Designing a nanobody against an OmpR family regulator

The target was a DNA-binding response regulator of the OmpR family, from Hyphomicrobiales; the sequence used may be just one domain of it.

Target sequence: MPNTLQNLNILIVEDEVITAMDVAATVEYAGGTVLGPCNSVQDALDLIEHNTIHAAILDVNLRDGDVWPLLERLRAHGIFVIVYSSAGLPKEMTKRHPGLSFFHKPMPHAVLARALINAF

Starting binder, a 123-residue nanobody: QVQLQESGGGLVQAGGSLRLSCAASGQTSSIRFMGWFRQAPGKEREFVALIISSGGSTYYADSVQGRFTISRDNAETTVYLQMNSLKPEDTAVYYCAAYVLPPGYPPSYYAYWGQGTQVTVSS

Predicted starting complex, target first:
């Protein structure tokens, strides 16, 4: 599926290194530009401040803080967000973000690329 | 197509410091990630630290967080591992890795490895 994400900048926020690399490889293979991957809320905020971002893949299990304010900020900027996590979404987040793209770990990472392609 | 040369290992007392270096040569523009793994006798090789070529983000294993720092030179052809507050459990052969993304499906990074450098931390 080369170039199906061409011209799209995809932020990856993931603190498990093998997962971060695999997702990055999947996005790159589809022609997307990877921002990061990064493993902290602060690094993600810095990337949002200084780059055009079209979509993000977020893990909820970050060491340095709560990912949910990061999600709110991304959606306020019009950025399409996929949550990719071994933890379930809290019910209040499901209510607050109806239709939020969520995928439970583990998953073939082509599924994440498909979700990105379908959003654009 | 990538060759890796490690240096800087040795014997150090607990609480001490060492700095490892890994110089990459060959097709270095294709490298997306560089980092360090280690293998203690009788154990599997384990992740230590990784630095992303674009943007410079870093990843660390829990066991070394706050004690080890990975960095790279301005030309991005050499990476360093600064190891502080060393403990006997840090004793291992440390391997440098450089990752490239070869063509093909499913996409998977391919790792080039150095030959390893011994770090021994005595109590």

The site comprised a helical face of the target running from V17 to Y29, the strand and loop from V34 to N39, and nearby residues including E14, D43 and R63. Numbering is sequential along each chain and follows no antibody scheme. All structures and binding changes here are computational predictions, not experimental observations. Each variant was made from the best design so far, called the parent, and compared with it.

F33→Y, in the binder's CDR1, was predicted to diminish binding. The phenylalanine had rested against target M21, whereas the tyrosine variant could not be placed reliably on the target. Tyrosine adds only a hydroxyl, so perhaps this greasy spot had no room or partner for a polar group.

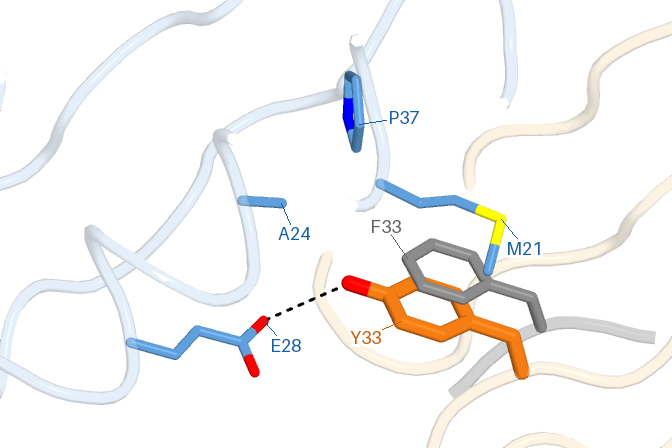
F33→Y beside target M21, A24, E28 and P37, with the old side chain gray, the new one orange and target residues blue. In every panel, a dashed line is a polar contact in that particular model; some don't hold up in repeat predictions, and the text doesn't count them.

With Y99→T in CDR3, the modelled interaction got much weaker. The tyrosine had also lain against target M21, and without it no dependable binding arrangement emerged. A short, branched threonine probably could not replace the broad ring as a surface for the methionine.

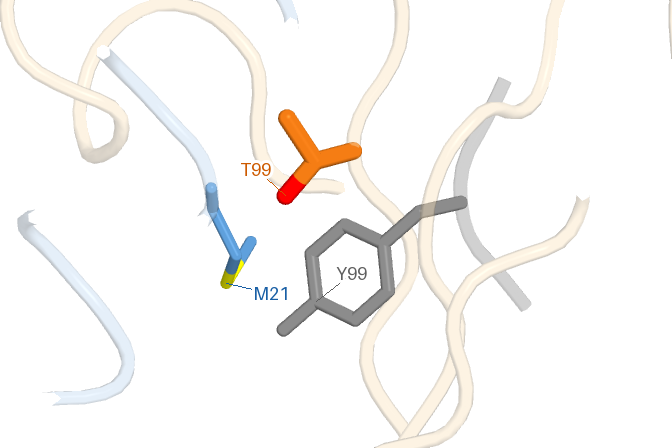
Y99→T with target M21.

Y105→F, further along CDR3, was predicted to destabilize the complex. The binder's tyrosine had leaned on target Y29. Phenylalanine keeps the ring, yet the variant's position was uncertain. The hydroxyl had no identified bonding partner on the target, so the contacts do not explain the loss.

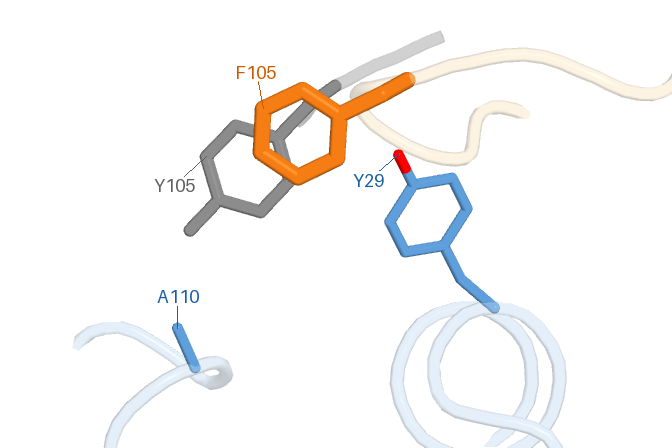
Y105→F near target Y29 and A110.

After A111→Y, near the end of CDR3, the modelled interface deteriorated sharply. The alanine had made no consistent contact with the target, and the variant gave no trustworthy model of the complex. A bulky ring here may have disturbed the shape of the loop.

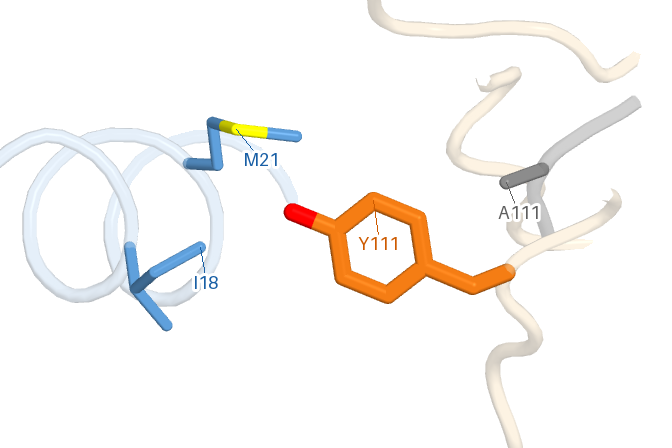
A111→Y near target I18 and M21.

L50→W, in CDR2, made the modelled interaction weaker. Leucine was another of the binder side chains gathered around target M21. The tryptophan variant did not settle convincingly on the target, possibly because its double ring overfilled a space that leucine already fitted.

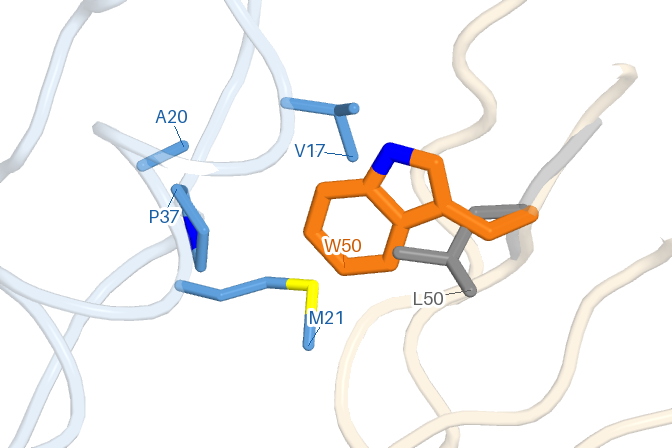
L50→W laid onto the earlier design's pose, with target V17, A20, M21 and P37.

Y109→K, in CDR3, was predicted to diminish binding. This tyrosine had covered target M21 and A25 while hydrogen bonding to E28. Lysine could in principle pair with the glutamate, but no reliable complex emerged, suggesting that a positive charge was a poor substitute for the ring.

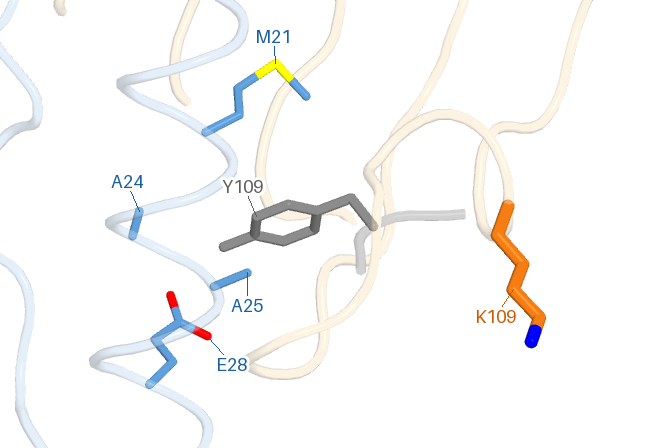
Y109→K laid onto the earlier design's pose, with target M21, A24, A25 and E28.

Y109→I, at the same position, was predicted to destabilize the complex greatly. Again the binder's placement became uncertain. Isoleucine is hydrophobic, but it is shorter than tyrosine and cannot hydrogen bond to target E28 through its side chain, so both reach and polarity probably mattered.

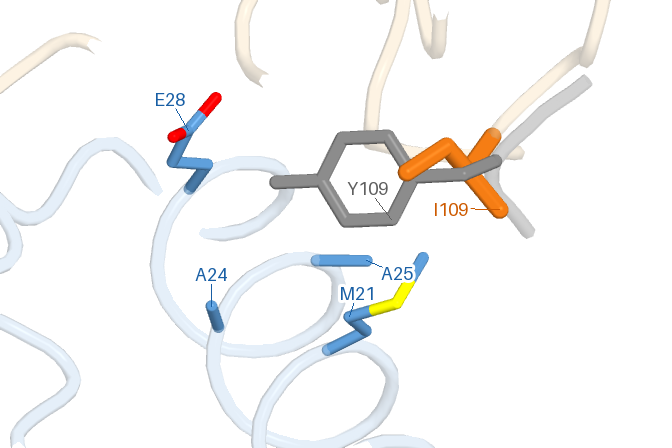
Y109→I laid onto the earlier design's pose, with target M21, A24, A25 and E28.

S54→H, in CDR2, left the modelled interface about as good as before. Serine had grazed target G36, and histidine brushed V34 as well without engaging either firmly. This edge position seemed to tolerate a larger residue without profiting from it. The starting design remained the parent.

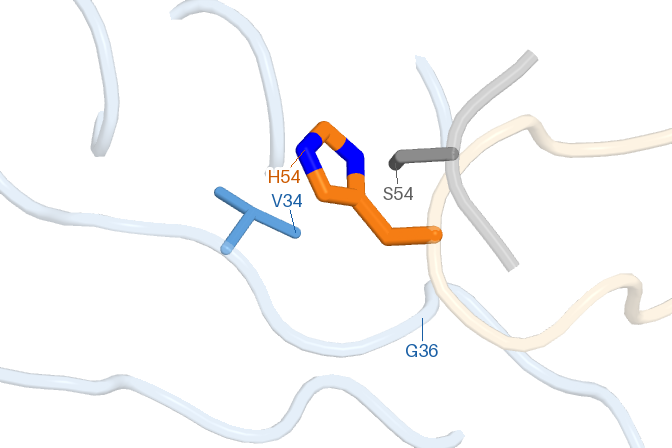
S54→H with target V34 and G36.

With Y105→P in CDR3, the modelled interaction got stronger, and this variant became the parent. Proline lay against target Y29, as tyrosine had, so no new partner accounted for the gain. Proline restricts the backbone and may have held the loop in a useful shape. That would fit the earlier result with phenylalanine, which offers no such restraint.

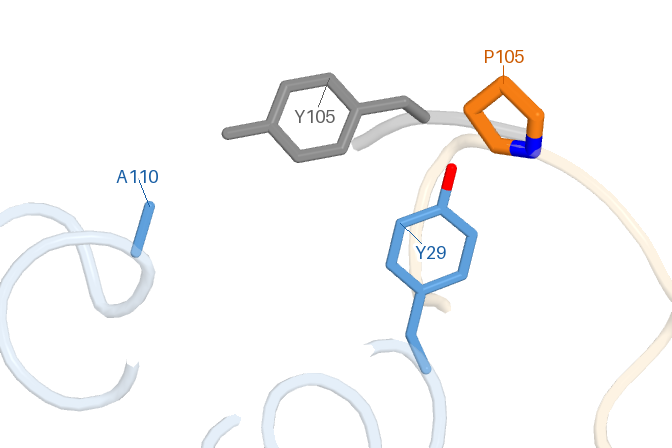
Y105→P near target Y29 and A110.

G104→A, next door in CDR3, was predicted to boost binding. Glycine had only skimmed target Y29, whereas alanine hydrogen bonded to it through its backbone. Binder P102 also gained a backbone hydrogen bond to Y29, L101 came to rest against that ring, and Y109 bonded to the backbone of target A25. Replacing flexible glycine plausibly helped seat the whole loop against the helix. The new parent carried G104→A + Y105→P.

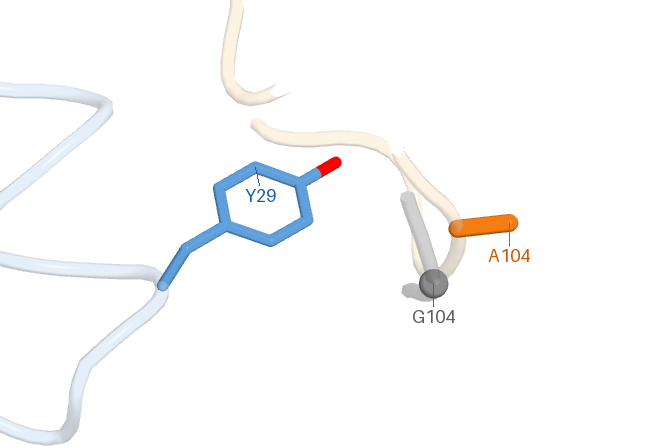
G104→A with target Y29.

Y99→I, in CDR3, caused the modelled interface to deteriorate badly. Isoleucine still touched target M21, but binder R32 no longer lay along target E28, Y109 drew away from A24, and framework Q65 lost its hydrogen bond to target R63. Together with the threonine result, this suggested that the tyrosine supported the surrounding interface in a way that smaller, branched residues could not.

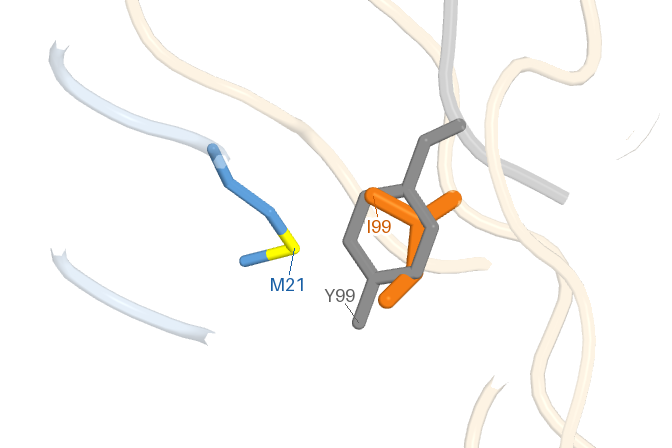
Y99→I with target M21.

L101→H, also in CDR3, was predicted to destabilize the complex. Leucine had spanned target A25, E28 and Y29; histidine touched only E28, to which it hydrogen bonded. Binder Y59 picked up target E16, but the P102 bond to Y29, the Q65 bond to R63 and the packing of R32 against E28 disappeared. The new polar contact apparently did not repay the loss of broad nonpolar coverage.

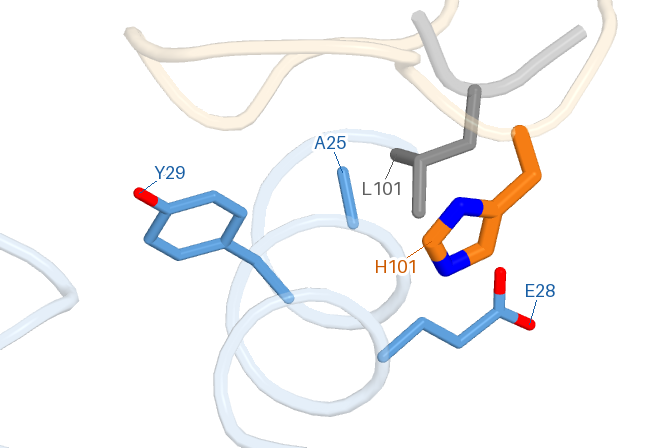
L101→H with target A25, E28 and Y29.

Under Y109→W, in CDR3, the modelled interaction got weaker. Tryptophan kept contact with target M21 and A25 and bonded to the M21 backbone, but it gave up tyrosine's contact with A24 and its hydrogen bonds to E28 and the A25 backbone. Binder Y59 also lost a bond to the backbone of target C38. Like lysine and isoleucine, tryptophan seemed unable to match a flat ring tipped with a well-placed hydroxyl.

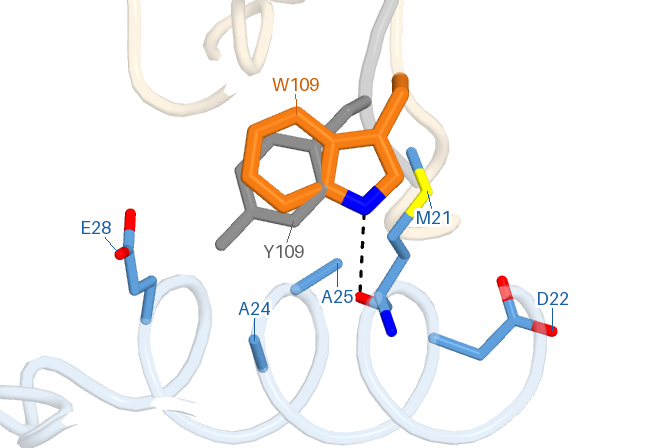
Y109→W with target M21, D22, A24, A25 and E28.

P105→V, in CDR3, was predicted to diminish binding. In this parent the proline made only glancing contact with target Y29, and valine did the same. Binder P107 gained contact with target A25 and T26, but A104 lost its backbone hydrogen bond to Y29. This supported the inference that proline's value lay in shaping the loop.

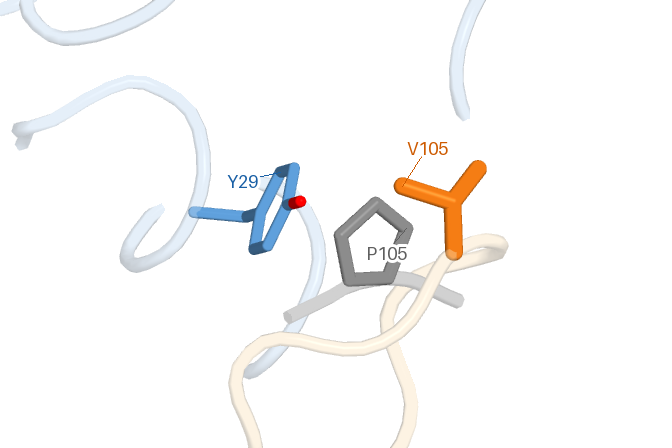
P105→V with target Y29.

When I52→Y was made in CDR2, the modelled interface deteriorated. Isoleucine had sat against target P37; tyrosine also reached V34 and G36 and hydrogen bonded to E28. Elsewhere, binder Y59 gained contact with P37, and P105 with Y29. However, binder S57 lost its contact with target C38 and its hydrogen bond to D43, and Y59 lost its bond to the C38 backbone. The larger ring may have levered the rest of CDR2 out of place.

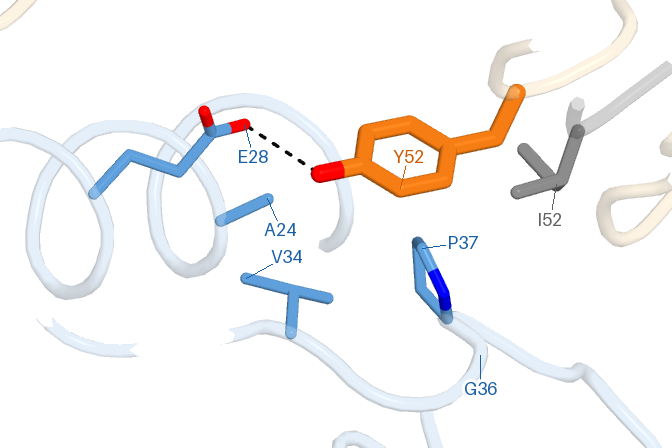
I52→Y with target A24, E28, V34, G36 and P37.

R32→K, in CDR1, was predicted to destabilize the complex substantially. Lysine kept the salt bridge to target E28 but did not lie along that residue as arginine had. The hydrogen bonds from binder S57 to target D43 and from Y109 to the A25 backbone also went. Charge alone was apparently insufficient, and arginine's broad, flat end probably contributed to the fit.

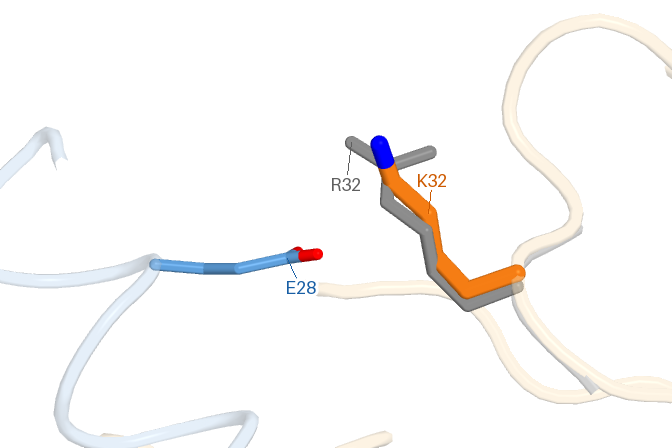
R32→K with target E28.

I52→V, in CDR2, was predicted to boost binding, and it was carried into the parent. The side chain's contact moved from target P37 to G36, while binder Y109 lost its bond to the A25 backbone. The contacts alone do not explain the gain. Since tyrosine had done worse here, a smaller residue may have let CDR2 sit more comfortably against the target loop.

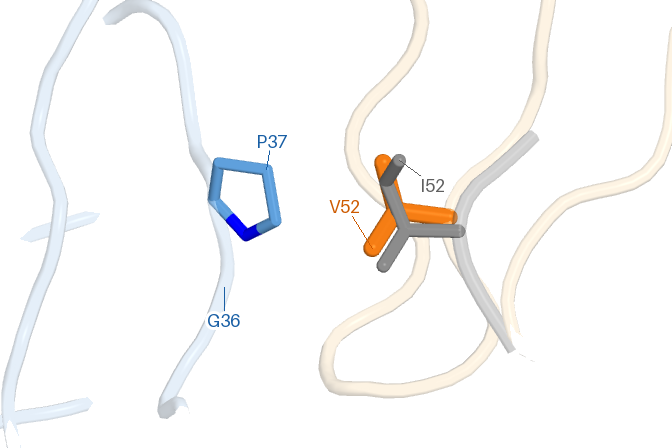
I52→V with target G36 and P37.

G55→Y, in CDR2, left the modelled interaction essentially unchanged. Glycine had hardly reached target L47, while tyrosine lay across D43, D46 and L47 and hydrogen bonded to D46. In exchange, binder V52 lost contact with target G36, and S57 lost its bond to D43. Gains and losses appeared to cancel, and the parent was kept.

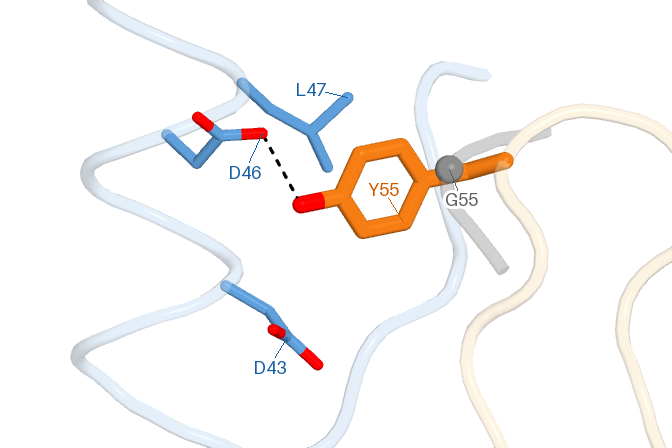
G55→Y with target D43, D46 and L47.

The best design overall was therefore I52→V + G104→A + Y105→P. Its predicted binding was far stronger than that of the starting nanobody, and its interface was modelled with confidence. The bonds from binder P102 and A104 to target Y29 were not among its main contacts, so those details deserve some caution.

Final sequence: QVQLQESGGGLVQAGGSLRLSCAASGQTSSIRFMGWFRQAPGKEREFVALIVSSGGSTYYADSVQGRFTISRDNAETTVYLQMNSLKPEDTAVYYCAAYVLPPAPPPSYYAYWGQGTQVTVSS

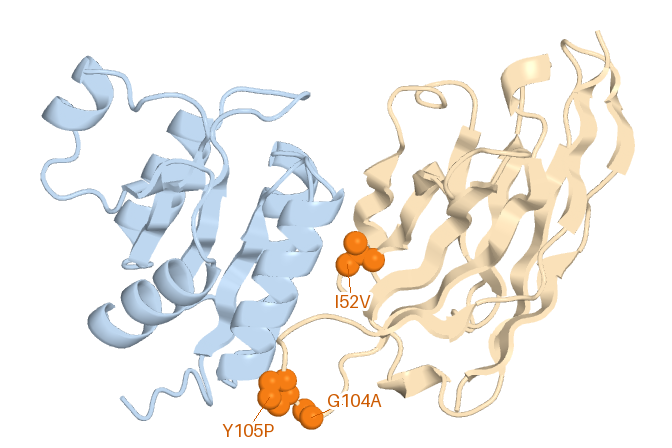
The whole final complex, with the target pale blue, the binder pale orange and side chains that differ from the start as orange spheres.

For this target, the predictions favor a close-fitting hydrophobic and aromatic cluster around M21, supplied by binder F33, L50, Y99 and Y109. On the same helix, target E28 is best met by arginine at binder position 32 and the hydroxyl of Y109, with nonpolar L101 covering A25 and E28. Near target Y29, where binder P107 makes contact, they favor alanine at 104 and proline at 105, probably for the loop shape these impose.

Along the target's G36 to N39 loop, the predictions favor a compact valine at binder position 52. The final model also has binder S57 bonding to target D43, T58 to N39, and Y59 to the backbones of E14 and C38, while framework F47 covers V17 and D62 and Q65 engage R63; these positions were never varied. Larger residues at binder positions 54 and 55 offer no predicted advantage. The predictions argue against added bulk at 33, 50, 52 and 111, against replacing the tyrosines at 99 and 109, and against accepting a new hydrogen bond or a preserved charge at the expense of the surrounding fit.